Designing a minibinder for a Thermoprotei riboflavin kinase

The binder covers a target helix with exposed hydrophobic side chains, an acidic patch at one end of that helix, and neighbouring strands. This surface belongs to riboflavin kinase from Thermoprotei, and the 90-residue minibinder meets it mainly through its first and third helices.

Target sequence: MRLEGKVVSGSGRGRYFVSLPIYYLLFTEILNEEPYPGTLNVEVNTPVSDIERLCRPQSVRNVLFEGRLYGGFRYWLGSVGRDSATAVDAVIVRPNLSKHHEGVLEVVSSKYLRELLDVRDGDYVQLELRCF

Starting binder sequence: QRRTRSEFAQRLLETLLEVAEEFARELRRRAEGDDELQEALEILLELEKVFEKFMEKIVKRGGDGDVSDDELAAIRKPLREFIKVVRKLI

Computed backbone of the complex, before any changes:
């Protein structure tokens, strides 16, 4: 499934999320590489609920562990780039407890995507999602 | 900046051992009378020993060069097994 989206700013929540010990391990296993501590936030024109219905994600459940709630997430393997020729492998994520607008996806990579892709807020990117 | 394979392997193994210790404490509390949780605890404790052995090998390398791609790849199978145990508990 291919989507076009606009790079938007986050609150630093992606850095915290990827750096938590359990999520660091999960993303390391999924990526087969060390994750960059952060996410690229991408706003698409299709609600994430519609994307999930058309393109089945993989998922990690919410967990209560030692009295602490760890939010799960839905994810797709795929890629991100300015175009298909410059795309890089990534994990496209929708946290179960996301406070973002329903069109926002978070992109996790082993690379610092803003620098690698030379993108900033307002720039457009292409997402490729592999349906499960 | 690009992390060396040794720095990555050390952080990965330290993180694995930290999380494993947390889950082992949780499983010890919950596993009494539950054969499935007791089995998960046993697998987790075996994986901790595997991770400790990897950490020992990396420390013993000292200044004899970086961790090879093959050595780093050898950690990935136990990592996958560890994540399977974690996912069943969460």

All structures and binding outcomes here are computed predictions, and none comes from an experiment. Each step makes substitutions in the parent, the best design up to that point, and is compared with it. Target residues are always marked as such; all others are the binder's.

Problem 1. What does F23→L + L79→N + I90→L do to the starting design?

Solution. Predicted affinity decreases, so the parent stays. In helix 3, L79 rests against target T28 and E29, whereas the polar N79 only grazes the latter. In helix 1, L23 keeps target F65 but loses target I22. The terminal L90 preserves the contacts of I90. Lost packing is a likely cause, though no substitution is isolated.

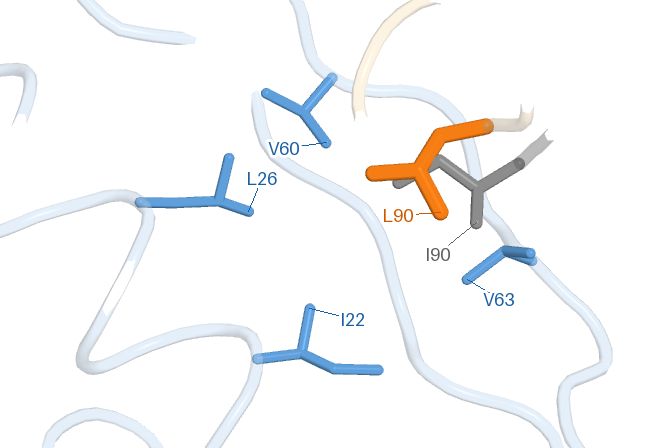
I90→L beside target I22, L26, V60 and V63, with the old side chain gray, the new one orange and target residues blue. Dashes in these pictures mark polar contacts in a single prediction; some don't hold up in repeat predictions, and the text doesn't count them.

Problem 2. How does E22→M + F23→L + R76→K fare?

Solution. The variant is expected to be a stronger binder and becomes the parent. M22 keeps the contact with target F65 and adds target I22, which L23 gives up. K76 still lies against target N32, without arginine's hydrogen bond, and I90 gains target V60. Methionine plausibly suits its hydrophobic neighbours better than glutamate, but the credit belongs to the set.

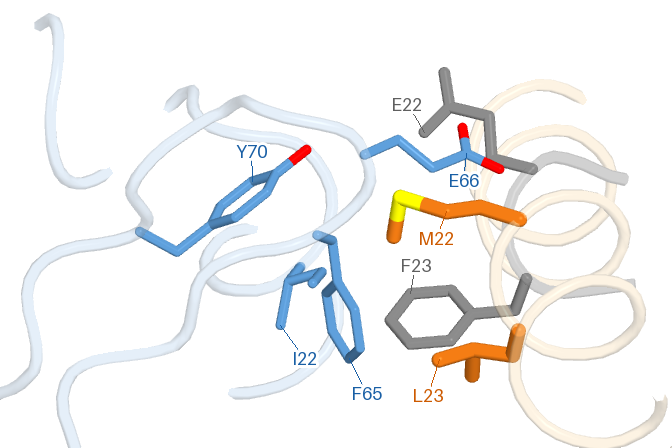
E22→M + F23→L beside target I22, F65, E66 and Y70.

Problem 3. What follows from F8→N + K76→N + R87→M?

Solution. Predicted affinity decreases sharply, and the set is dropped. In the parent, F8 touches target T28 and E34, K76 touches target N32, and R87 hydrogen-bonds to target Y75. Methionine cannot replace arginine as a donor, and asparagine offers less packing surface. The variant cannot be placed reliably, however, so its contacts are unknown.

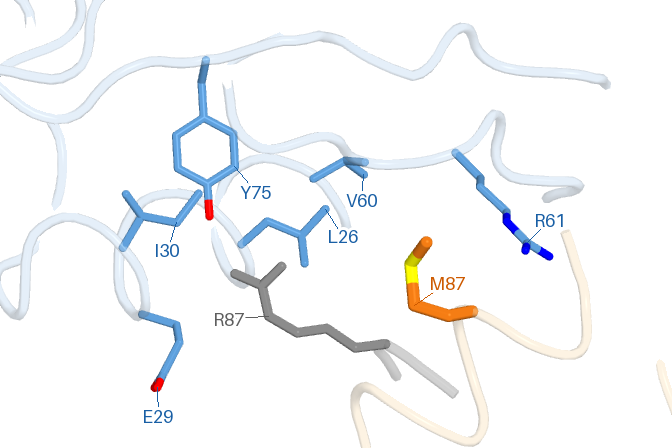
R87→M with target L26, E29, I30, V60, R61 and Y75.

Problem 4. What is the effect of V19→P + R80→S?

Solution. The pair is predicted to be severely damaging and is discarded. V19 sits among target P21, I22 and L25, while R80 leans on target E29. No dependable complex emerges for the variant. Proline, lacking a backbone NH, may disrupt helix 1, and serine may be too short to replace arginine.

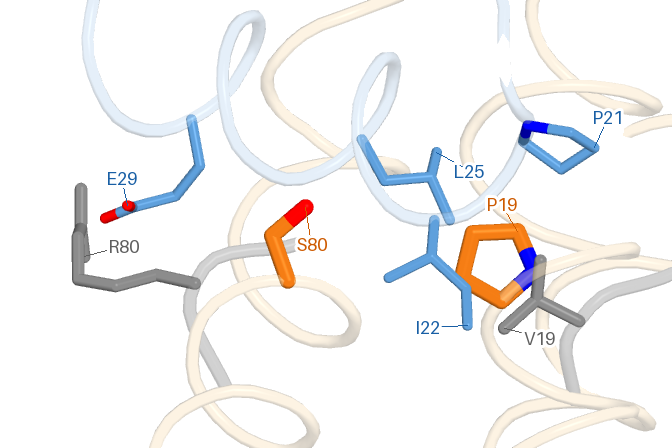
V19→P + R80→S laid onto the parent's pose, with target P21, I22, L25 and E29.

Problem 5. How does R11→K + I83→M compare with the parent?

Solution. Predicted affinity increases, and both substitutions carry forward. Their partners are unchanged: target Y24 for position 11, and target L25, L26 and E29 for position 83. Elsewhere, M22 reaches target E66, L89 gains a backbone hydrogen bond to target R61, and R87 trades its bond to target Y75 for a salt bridge with target E29. Flexible methionine may let helix 3 settle differently, though K11 could also contribute.

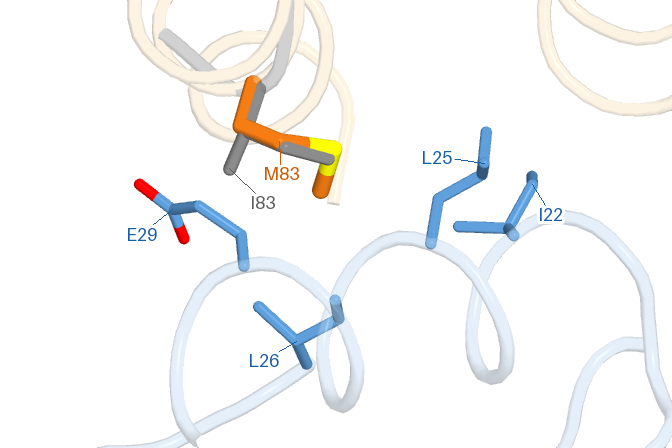
I83→M with target I22, L25, L26 and E29.

Problem 6. What happens with K57→I + L79→N?

Solution. A weaker binder is expected, so the parent stands. Position 57, in helix 2, has no lasting target contact either way. N79 merely brushes target L25, T28 and E29, where leucine packs against the last two. E18 gains target P21 and M22 loses target E66. Removing leucine's nonpolar bulk is the likelier cause.

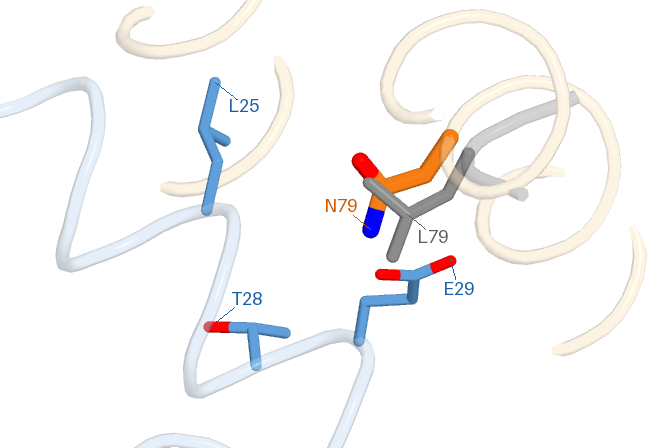
L79→N with target L25, T28 and E29.

Problem 7. Where does D34→N + I43→A leave the design?

Solution. Predicted affinity is essentially unchanged, and the parent is retained. Neither loop position 34 nor helix 2 position 43 steadily touches the target, before or after, which probably explains the result.

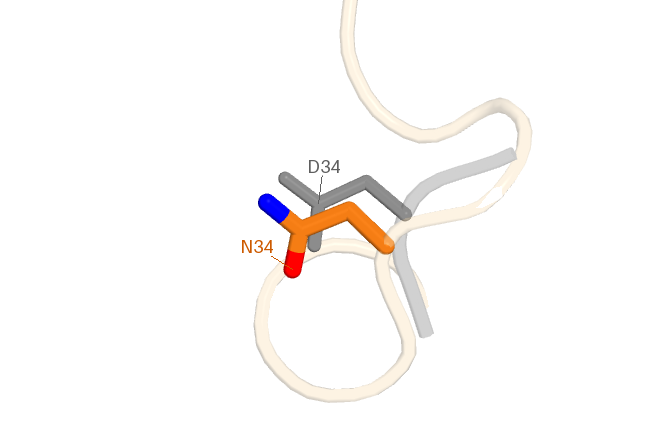
D34→N, with no target residue near enough to draw.

Problem 8. What does M22→Q + I90→E do?

Solution. It is predicted to be damaging and is not kept. Q22 loses target I22, as does V19. I90 nestles against target V60, V63 and F65 and pairs its backbone with target R61; E90 instead forms a salt bridge with that arginine. L89 gains target F65 but loses its backbone bond. The new charge pair apparently cannot repay these losses.

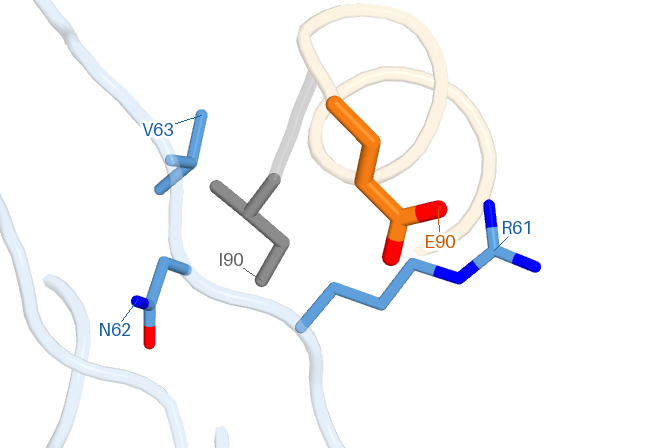
I90→E with target R61, N62 and V63, the old binder laid onto the new pose.

Problem 9. How does the design respond to L16→Q + D64→N?

Solution. The pair is predicted to be tolerated, without displacing the parent. Q16 lies against target L25 as leucine does, perhaps through its methylene groups, and loop position 64 stays off the interface. R80 loses target E29, while E18, L79 and I90 gain target P21, L25 and I22, respectively.

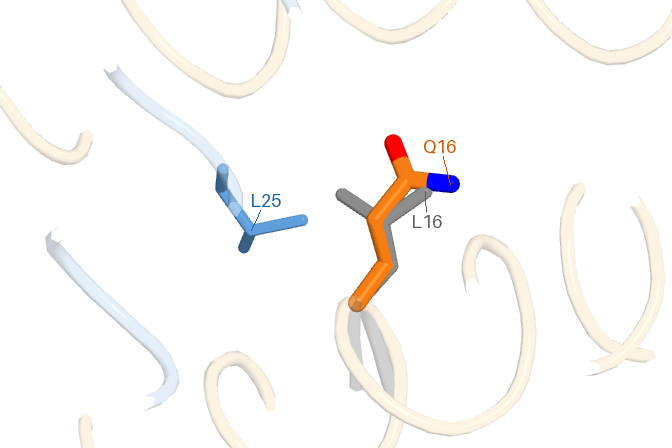
L16→Q beside target L25.

Problem 10. What comes of K53→E + L79→N + I90→L?

Solution. Predicted affinity decreases, leaving the parent in place. Position 53 makes no steady target contact, and now neither does 79. L90 keeps target V63 and a backbone bond to target R61, but exchanges target V60 and F65 for target L26. M22, R80 and F82 also lose packing, which gains at E18 and R87 seem not to offset.

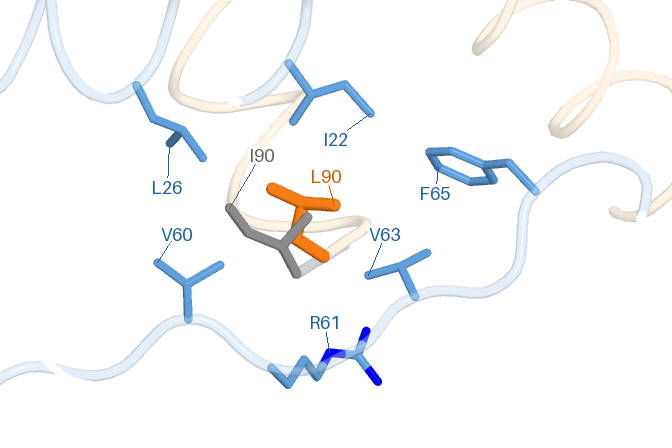
I90→L with target I22, L26, V60, R61, V63 and F65.

Problem 11. How does F8→Y + K76→S fare?

Solution. Predicted affinity holds about level, and the parent stays. Y8 keeps target E34 but loses target T28, and S76 scarcely reaches target N32. Neither diminished contact appears essential.

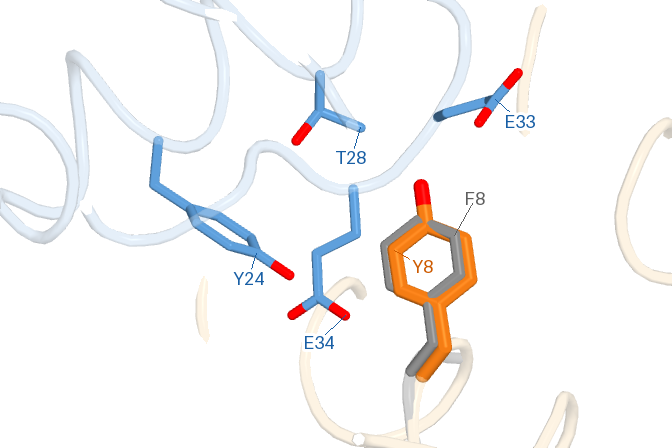
F8→Y with target Y24, T28, E33 and E34.

Problem 12. What results from E14→K + L79→N + I90→L?

Solution. This variant is expected to bind more weakly and is set aside. Position 14 has no steady partner either way, N79 loses target T28 and E29, and L90 shifts as in step 10. Every set containing L79→N falls behind, including one that leaves I90 alone, which points to the value of L79.

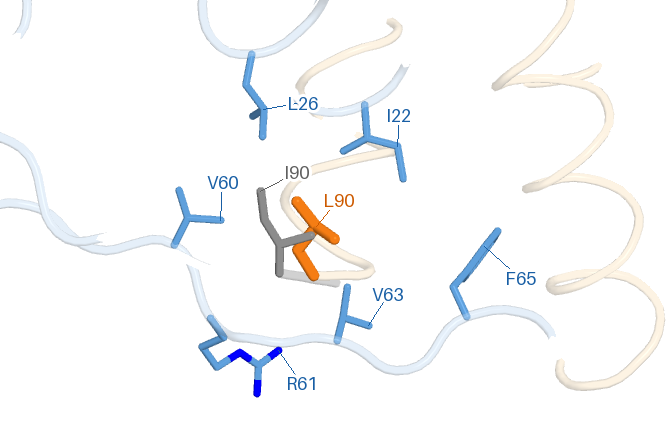
I90→L among target I22, L26, V60, R61, V63 and F65.

Problem 13. What is the effect of R3→W + R25→Y + K76→S?

Solution. Predicted affinity decreases greatly, so none is kept. R3 and R25 form salt bridges with target E34 and E66, respectively, and neither aromatic replacement finds a steady partner. M22 also loses target I22. Since S76 hydrogen-bonds to target N32 here and is tolerated in step 11, losing the arginines is the probable cause.

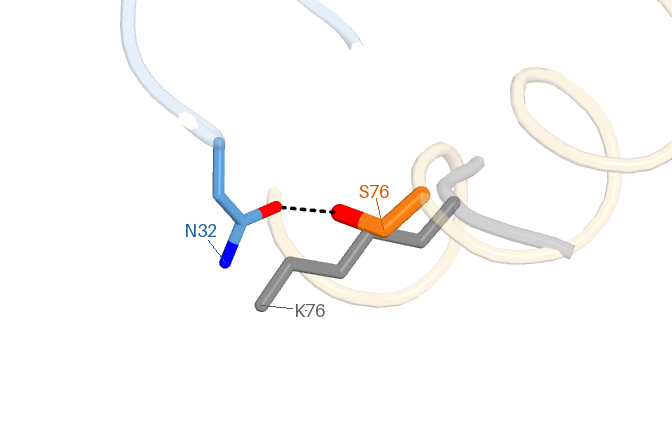
K76→S beside target N32.

Problem 14. What happens with K11→E + I90→N?

Solution. A much weaker binder is expected, and the parent remains. In the parent, K11 touches target Y24 and I90 covers the hydrophobic strand residues; the variant's placement is too uncertain to describe. E11 may be repelled by nearby target E34, and asparagine is probably too polar to replace I90.

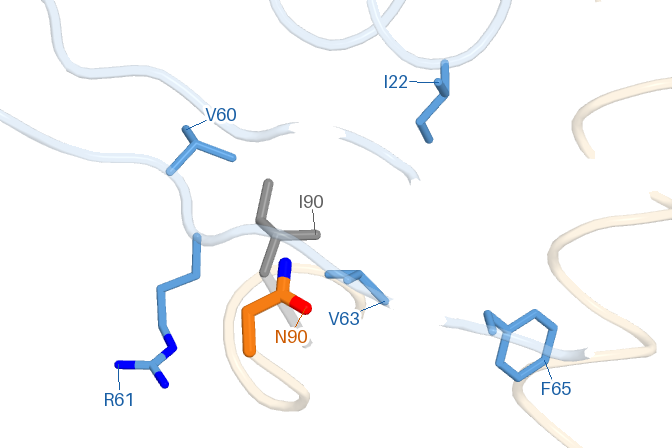
I90→N with target I22, V60, R61, V63 and F65.

Problem 15. How does L16→I + M83→K + I90→H compare?

Solution. The set is predicted to be highly damaging and is dropped. I16 keeps target L25. K83 forms a salt bridge with target E29 and a hydrogen bond to target Y75, but abandons target L25 and L26, while R87 loses its salt bridge. H90 leaves the hydrophobic patch to lie against target R61, and the terminal backbone bonds disappear. New contacts from R30 and L89 apparently cannot replace this anchoring.

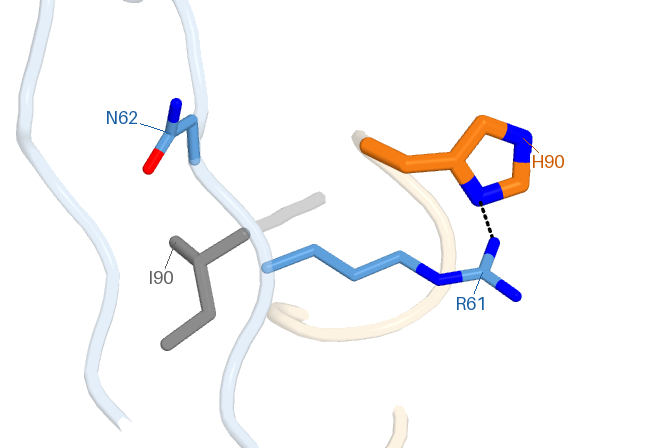
I90→H with target R61 and N62, the old binder laid onto the new pose.

Problem 16. What does R3→F + F8→Y + M83→L do?

Solution. Predicted affinity decreases steeply, and the parent is kept. F3 touches target E34 without a salt bridge, although K11 gains one there. Y8 loses target T28, as it does without apparent cost in step 11. L83 retains methionine's partners, but target I22 loses V19 and M22 while gaining V86, and M22 loses target E66. The missing R3 charge or leucine's branched shape may matter, though the contacts do not fully explain so large a drop.

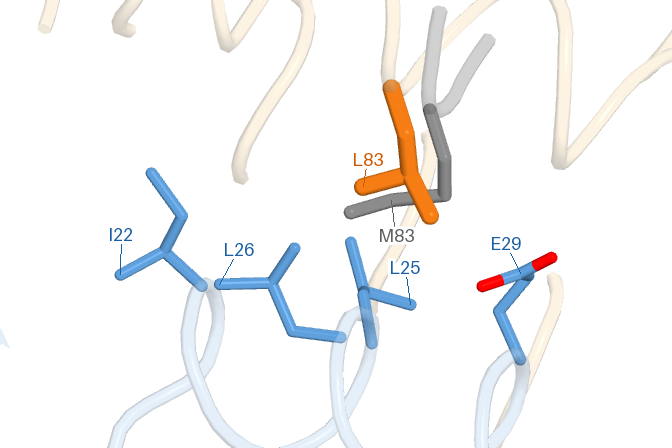
M83→L with target I22, L25, L26 and E29.

The best design overall comes from step 5 and carries R11→K + E22→M + F23→L + R76→K + I83→M. It is expected to be a stronger binder than the start, and its interface is modelled with confidence.

Final binder sequence: QRRTRSEFAQKLLETLLEVAEMLARELRRRAEGDDELQEALEILLELEKVFEKFMEKIVKRGGDGDVSDDELAAIKKPLREFMKVVRKLI

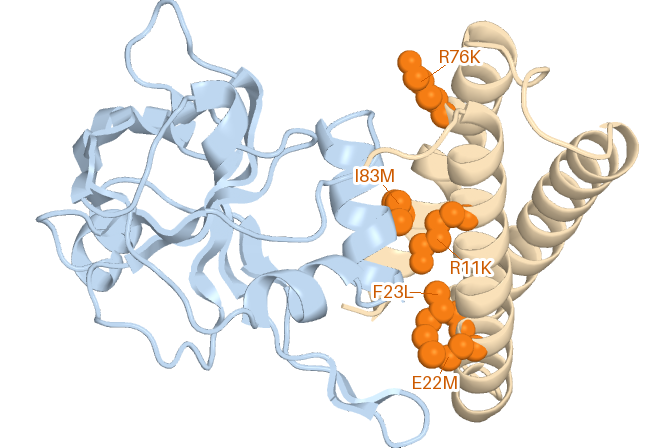
The whole final complex, with the target pale blue, the binder pale orange and side chains that differ from the start as orange spheres.

The predictions favor a hydrophobic centre with positive charges at its edges. T15, V19, L79, F82 and M83 cover the target helix around its L25, while M22 and L23 meet target F65. Isoleucine appears to suit position 90, packing on the target strands while its backbone bonds to target R61. At the rim, R3, R25 and R87 pair with target E34, E66 and E29, respectively.

The predictions leave room for tyrosine at 8, glutamine at 16, serine at 76 and some changes away from the interface. Because substitutions come in sets, individual roles remain inferences. On that basis, the predictions favor avoiding polar side chains at 79, 83 and 90, proline within helix 1, and aromatic replacements for R3 and R25. They also favor keeping hydrophobic packing over trading it for a new salt bridge.